# Refining a nanobody against a poxvirus phosphatase

A helix-borne phenylalanine offers its aromatic ring to binders of the tyrosine/serine protein phosphatase from Crocodylidpoxvirus. Hydrophobic side chains surround it, with charged residues nearby. We follow a 120-residue nanobody at this site, comparing each variant with the current lead. All structures and outcomes here are computed, not measured.

Target sequence: MGGKSNLYRDLILMSTDTRAAFLPTEITQVTKNIYLGGYDNVSSGEFRRHGFAYILNLSQMAYRAEGVKVISLNVEDSPRQNISQYFKRFNALLDHCEKSDKKILVHCVAGVNRSGAAVLSYLISKKPEDVDMLIYFLFIYHLLKRKRGAFVENAAFREQIVSYYVA

Starting nanobody: QVQLQESGGGLVQAGGSLRLSCAASGSTSRLLSMDWDRQAPGKQRELVATIAVQGILDYADSVKGRFTISRDNAKNTVYLQMNSLKPEDTAVYYCNAIRYTGGSLLPNYWGQGTQVTVSS

Folding the sequences together gives this model.
């Protein structure tokens, strides 16, 4: 059962298991409203330049950000972390921000794995019906990895995203 | 087959602005991204800006903060707003697309280009 789905999952996981080119250091604008970054971008004050209404904090670091609604979720960057339990919540928040034209920073510590997984989950969830999942997933993943240098390098997170979205 | 038509180039003083347009017409194939590239005399073509599915944006470092790419889906048109222009921005600007059709991604370089000249 699901022979095509198993093939797609394998191809995606093989094709996304690639070397990181560099580590990101600055906030990246992903879409009009969705931005991706790390904790240093918050602690340095860099985030103040973008007019964020929201921050999704996946870093497990506590801080104050006056004038910004900070939503913190307790997510570890480990192979054993069940991150897919949060995908509906990530997707709903990011979708709300796009529809209401409110800017959001999604960040973890390095801006690679936890925050990358949240952004990737959302973008995959928006796949048009007429585009093949294999093509769409690989297009989105590699476009973002090219921008960030390192993107969702946690293999367990990539597996969870694939299992959740690739039927 | 998708046809791409660039417009909006011209001669402008340094510090000025231009807005380029790229209109797509033809096939109903889904466009996964639309890009602006540029090529100056004697130089390799370089990617300037991308707008892709779900509004994913990418900019060359040399234009970040000065150029803004946007899309009007109703008109099937992509714009490049170029502010704070420098002589180094002088180039032919090309519109380009990556389309999805029949299970494949196909690049499409149908634009003829539009000249942008920035005088000092």
């Amino acid at each position: 059962m699901g022979g095509k789905s198993n093939l797609y999952r394998d191809l995606i996981l093989m094709s996304t298991d690639t070397r990181a080119a560099f580590l990101p250091t600055e906030i990246t604008q992903v879409t009009k409203n969705i931005y991706l970054g790390g904790y240093d971008n918050v602690s340095s004050g860099e985030f103040r330049r973008h007019g964020f209404a929201y921050i999704l904090n996946l870093s497990q670091m506590a801080y104050r950000a006056e004038g910004v609604k900070v939503i913190s979720l307790n997510v570890e960057d480990s192979p054993r972390q069940n991150i897919s339990q949060y995908f509906k919540r990530f997707n709903a928040l990011l979708d709300h921000c796009e529809k209401s034209d409110k800017k959001i920073l999604v960040h973890c510590v390095a801006g690679v794995n936890r925050s990358g997984a949240a952004v990737l989950s959302y973008l995959i969830s928006k796949k048009p019906e007429d585009v093949d999942m294999l093509i769409y997933f690989l297009f989105i993943y590699h476009l973002l990895k090219r921008k960030r240098g390192a993107f969702v390098e946690n293999a367990a997170f990539r597996e969870q995203i694939v299992s959740y979205y690739v039927a | 087959q998708v046809q791409l038509q660039e417009s909006g180039g011209g001669l402008v003083q340094a510090g000025g602005s231009l807005r380029l347009s790229c209109a797509a017409s033809g096939s109903t194939s889904r466009l996964l991204s639309m890009d602006w590239d540029r090529q100056a005399p004697g130089k390799q073509r370089e990617l300037v800006a991308t707008i892709a599915v779900q509004g994913i944006l990418d900019y060359a470092d040399s234009v970040k903060g000065r150029f803004t790419i946007s899309r009007d889906n109703a008109k099937n048109t992509v714009y490049l707003q170029m502010n704070s222009l420098k002589p180094e921005d002088t180039a032919v600007y090309y519109c380009n697309a990556i389309r999805y059709t029949g299970g494949s991604l196909l690049p499409n370089y149908w634009g003829q280009g539009t000249q942008v000249t920035v005088s000092s």

Numbering runs sequentially along each chain, without an antibody scheme.

## 1. V53P and I56V

In the nanobody's CDR2 loop, Val53 rests against target Tyr136 and Phe139, while Ile56 meets target Leu123, Ile140 and Leu143. Predicted affinity after these swaps is greatly reduced. No reliable bound arrangement emerges. Proline may distort the loop and valine may underfill the patch, but their effects cannot be separated.

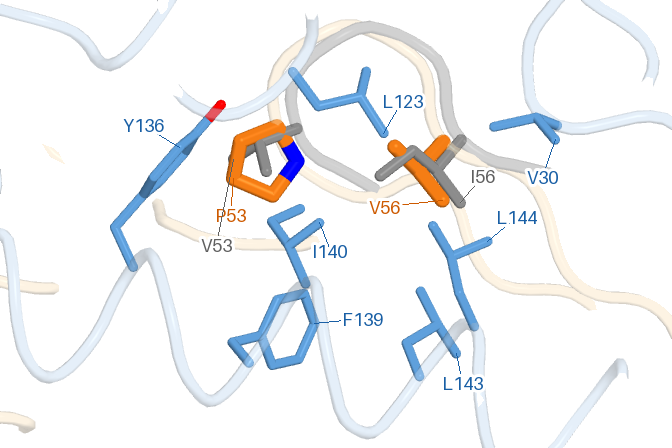
V53P and I56V near Leu123, Tyr136, Phe139 and Leu143, with old side chains gray, new ones orange and these target residues blue. Here and below, any dashes link polar atoms that lie close in one sampled model; some don't hold up in repeat predictions, and the text doesn't count them.

## 2. Y100R

CDR3's Tyr100 lies against target Val131, Asp132 and Ile135 and hydrogen-bonds to the Asp132 backbone. The binder bearing Y100R is predicted to fall far behind the current lead. Arginine only grazes Ile135, and binder Arg30 loses its salt bridge to target Asp130. Although acidic, this patch apparently prefers a broad ring to a flexible cation.

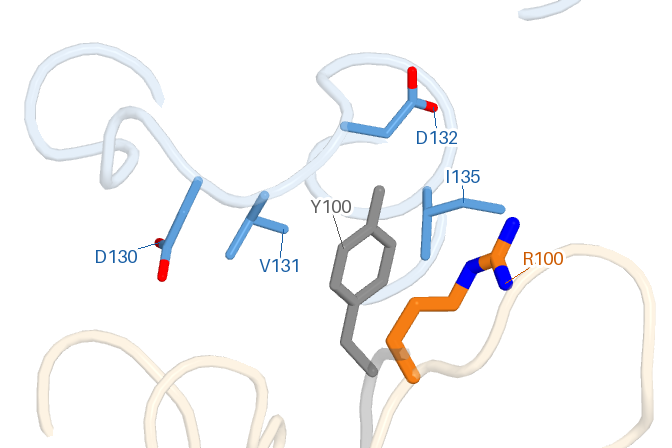
Y100R beside target Asp130, Val131, Asp132 and Ile135.

## 3. L57I

Leu57 in CDR2 touches target Gln29 and Thr31, and its backbone hydrogen-bonds to target Val30 and Lys147. On this prediction, L57I would make binding stronger, so it joins the current lead. Of those contacts, only the Lys147 bond survives, which leaves the gain unexplained. Isoleucine branches close to the backbone and may steady an extended conformation.

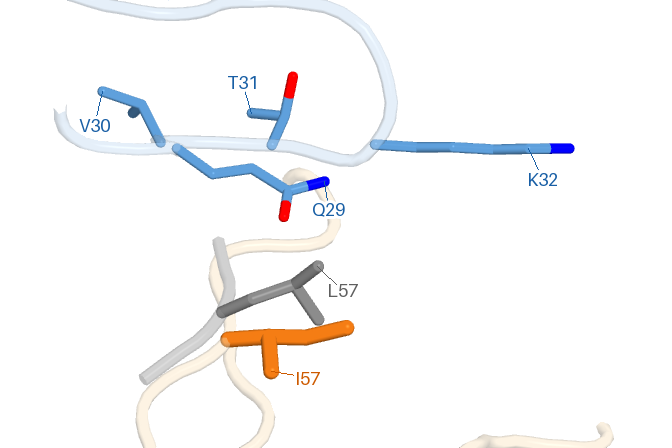
L57I beside target Gln29, Val30 and Thr31.

## 4. I56L

Binder Ile56 now contacts target Leu123 and Leu143. The expected effect of I56L on affinity is strongly detrimental. Leucine additionally reaches target Val30 and Ile140, but binder Gln54 loses its hydrogen bond to target Tyr136, and binder Asp58 its salt bridge to target Lys147. The altered branching probably displaces its neighbours.

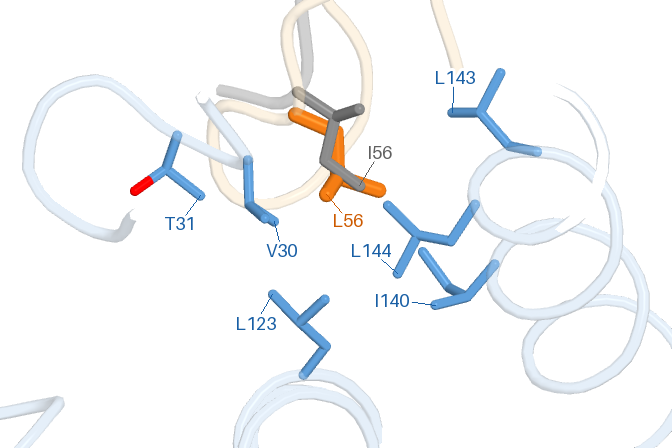
I56L among target Val30, Leu123, Ile140 and Leu143.

## 5. V53I and Y100H

Binder Val53 touches target Tyr136, while Tyr100 covers target Val131, Asp132 and Ile135. Together, the swaps weaken predicted binding. Ile53 adds target Pro128, Phe139 and Ile140. His100 retains the packing but lacks the hydrogen bond, and binder Ile98 and Leu105 let go of Phe139. Losses in CDR3 may outweigh gains in CDR2.

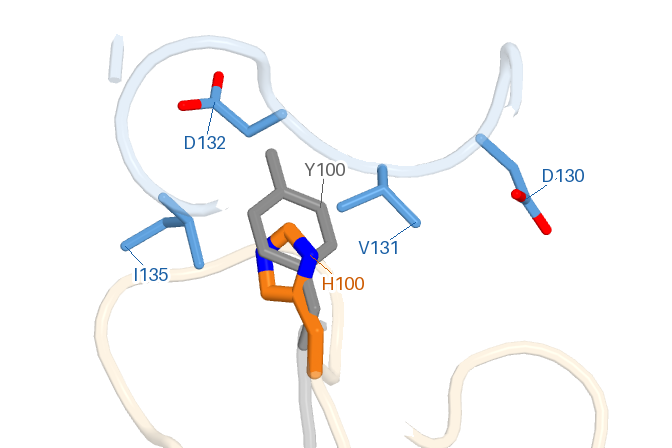
Y100H beside target Val131, Asp132 and Ile135.

## 6. T50Y

Thr50 in CDR2 only brushes target Arg146. Computed affinity after T50Y is sharply reduced. Tyrosine reaches target Leu143, and the contacts offer no clear reason for the drop. The ring may be too bulky here.

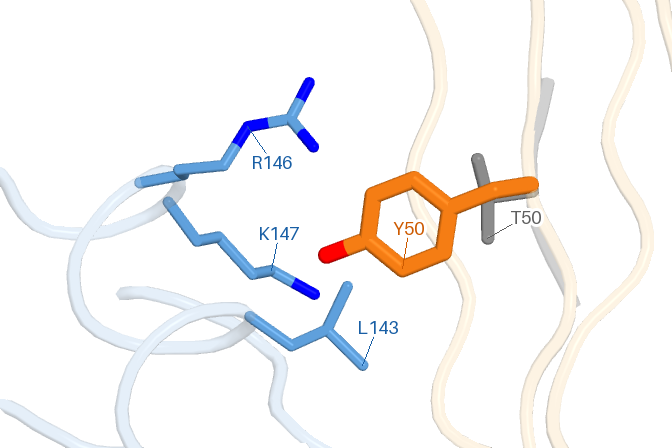
T50Y near target Leu143, Arg146 and Lys147.

## 7. R30N and G55D

CDR1's Arg30 touches target Pro128 and pairs with Asp130, while CDR2's Gly55 skims target Val30, Thr31 and Lys32. The binder bearing both swaps is predicted to outperform the current lead, and replaces it. Asn30 settles against target Val131, while Asp55 stays marginal. Binder Leu47 gains contact with target Arg146, and Tyr100 with target Asp130. The lost salt bridge seems dispensable, though neither swap can claim the gain alone.

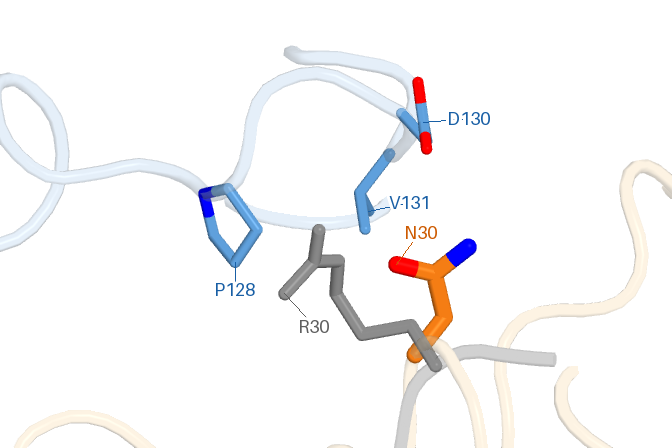
R30N beside target Pro128, Asp130 and Val131.

## 8. Q54L and P107E

CDR2's Gln54 leans on target Leu123 and Lys126, hydrogen-bonding to Tyr136 and the Leu123 backbone. CDR3's Pro107 has no lasting target contact. On this prediction, the pair would make binding about the same, and it is set aside. Leu54 keeps the packing without the hydrogen bonds, Glu107 finds no partner, and binder Asp58 loses its bridge to target Lys147. New contact between binder Ile56 and target Leu144 may compensate.

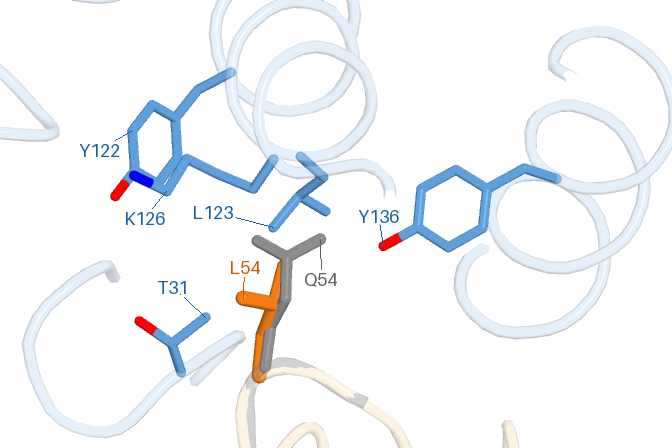
Q54L near target Leu123, Lys126 and Tyr136.

## 9. L32F and S104L

CDR1's Leu32 meets target Tyr136 and Phe139, and CDR3's Ser104 grazes target Lys4, Tyr8 and Ile135. The modelled effect on affinity is severely detrimental. Phe32 trades Tyr136 for target Val131, Leu104 makes no stable contact, and binder Leu47 and Thr50 release target Arg146. The nanobody may have shifted, through either swap.

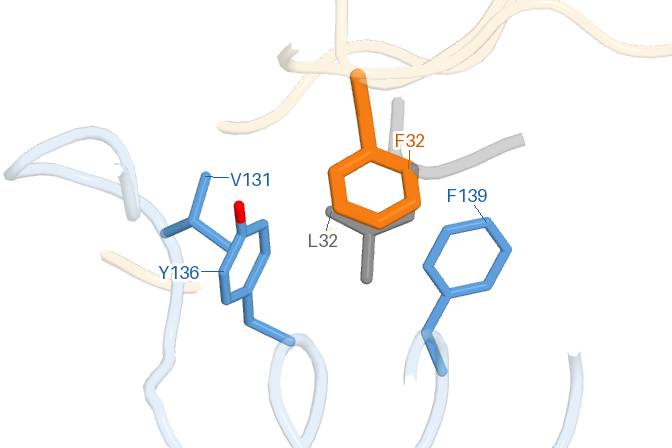
L32F among target Val131, Tyr136 and Phe139.

## 10. I57Y

Binder Ile57 holds target Lys147 through a backbone hydrogen bond. I57Y is predicted to weaken binding. Tyrosine keeps that bond and adds one to target Gln29, but binder Gln54 slips off target Lys126. Supporting the loop's shape may matter more here than an extra bond.

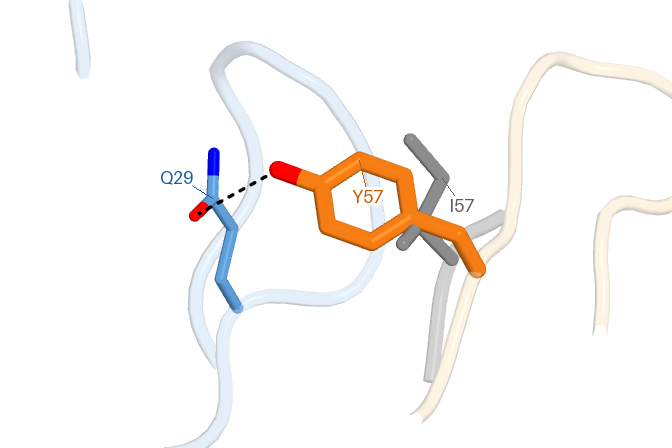
I57Y beside target Gln29.

## 11. S104L

This variant changes only binder Ser104, which lightly touches target Lys4, Tyr8 and Ile135. Predicted affinity is greatly reduced. Leucine finds no steady partner, and binder Leu47 and Thr50 again lose target Arg146. S104L thus suffices for a large loss, leaving L32F's own effect unknown. Serine's small size may suit the CDR3 conformation.

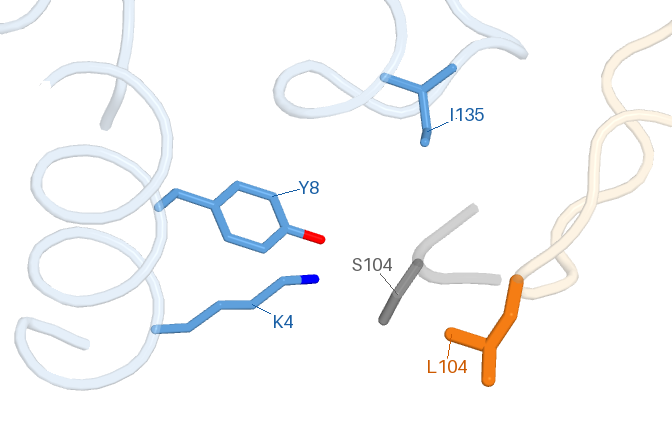
S104L near target Lys4, Tyr8 and Ile135.

## 12. Q54L and I98K

Binder Gln54 engages target Leu123, Lys126 and Tyr136, while CDR3's Ile98 rests on target Phe139. The binder bearing both swaps is expected to outperform the current lead, and both are carried forward. Leu54 retains Leu123 and Lys126, Lys98 merely skims Phe139, and binder Leu32 gains target Val131. Leucine plausibly suits the nonpolar parts of its partners, but Q54L gave no net gain alongside P107E, so credit stays with the pair.

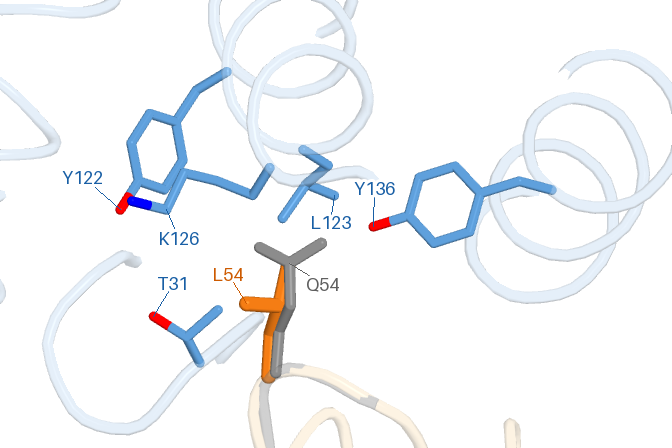
Q54L among target Tyr122, Leu123, Lys126 and Tyr136.

## 13. I57L and S104N

Binder Ile57 bonds through its backbone to target Lys147, and Ser104 brushes target Ile135. On this prediction, the swaps would make binding much weaker. Leu57 keeps the bond, while Asn104 has no lasting contact. Binder Asn30 and Leu32 lose target Val131, and binder Leu106 loses Ile135. Earlier results at both positions suggest that either swap could contribute.

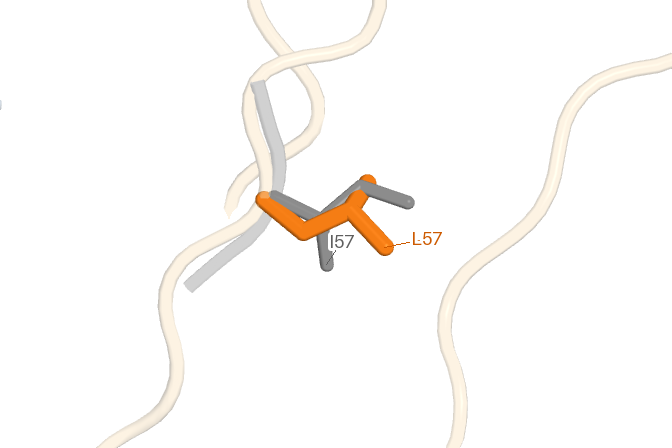
I57L, with no target residue close enough to be drawn.

## 14. L54I and Y100A

Binder Leu54 contacts target Leu123 and Lys126, while Tyr100 spans target Asp130 through Asp132 and Ile135. The computed effect on affinity is strongly detrimental. Ile54 keeps only Leu123, Ala100 keeps only Ile135, and CDR1 sheds contacts with target Val131 and Phe139. Removing the ring probably leaves a gap, though L54I may share the blame.

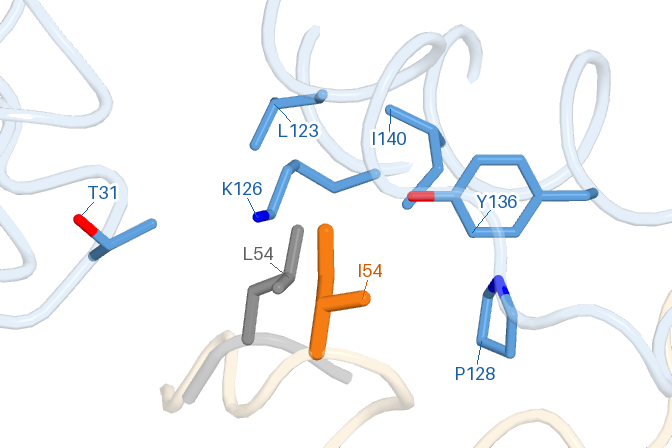
L54I near target Leu123, Lys126 and Tyr136.

## 15. N30G and S104R

Binder Asn30 sits against target Val131, and Ser104 just reaches target Ile135. These swaps weaken modelled binding. Gly30 instead makes a backbone hydrogen bond to target Asp130, Arg104 finds no stable partner, and binder Leu106 loses Ile135. A larger residue at 104 may again disturb CDR3, although glycine's share is unresolved.

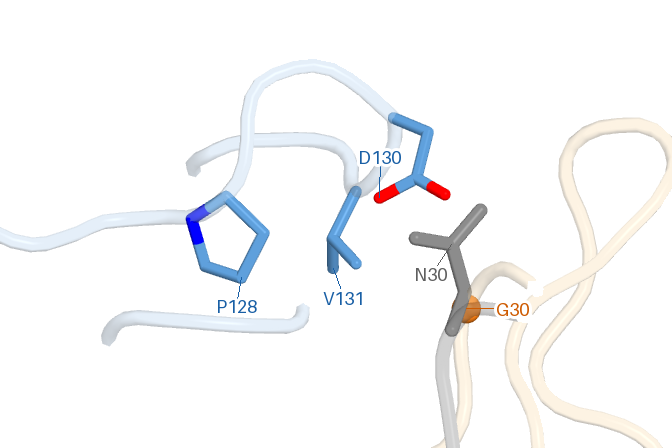
N30G beside target Pro128, Asp130 and Val131.

## 16. A52L and L54R

In CDR2, Ala52 touches target Phe139, and Leu54 meets target Leu123 and Lys126. Expected affinity after these swaps is drastically reduced. The complex is too uncertain to assign new contacts. Crowding at Phe139 and charge repulsion near Lys126 are both plausible.

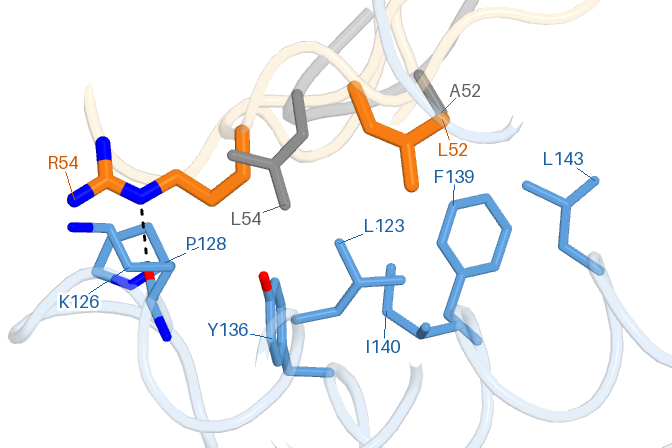
A52L and L54R near target Leu123, Lys126 and Phe139.

## What this target wants

Variant 12 is the best overall. It carries R30N, Q54L, G55D, L57I and I98K, and is predicted to bind far better than the starting nanobody, with a confidently modelled interface.

Final nanobody: QVQLQESGGGLVQAGGSLRLSCAASGSTSNLLSMDWDRQAPGKQRELVATIAVLDIIDYADSVKGRFTISRDNAKNTVYLQMNSLKPEDTAVYYCNAKRYTGGSLLPNYWGQGTQVTVSS

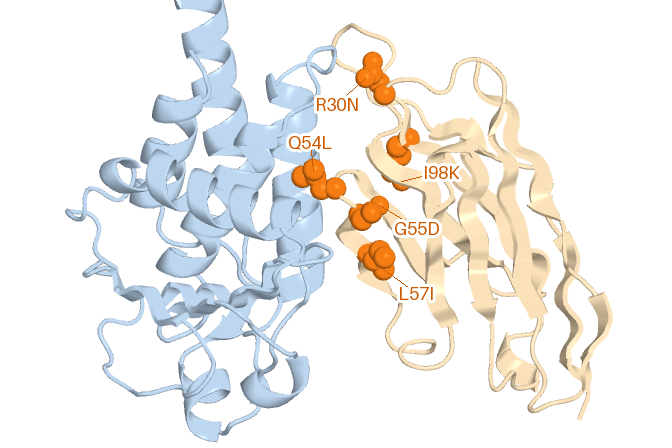
The final complex, with the target pale blue, the binder pale orange and side chains that differ from the start as orange spheres.

The predictions favor closely fitted, largely nonpolar coverage of the target's helices. Binder Leu32, Ser33, Ala52 and Leu106 surround target Phe139, while binder Leu54 and Ile56 together cover target Leu123, Lys126 and Leu143. Isoleucine is preferred over leucine at binder positions 56 and 57.

Around this core, they favor tyrosine at binder position 100, against target Ile135 and the Asp130 to Asp132 loop. The acidic binder Asp58 pairs with target Arg146 and Lys147, though no alternative is tested there.

They argue against tyrosine at binder positions 50 and 57, arginine at 100, and leucine at 104. Paired swaps also cast doubt on other replacements for Tyr100 or Ser104, and on bulk at 52, proline at 53 and positive charge at 54. Extra contacts alone are a poor guide, since several variants add them and still lose predicted affinity.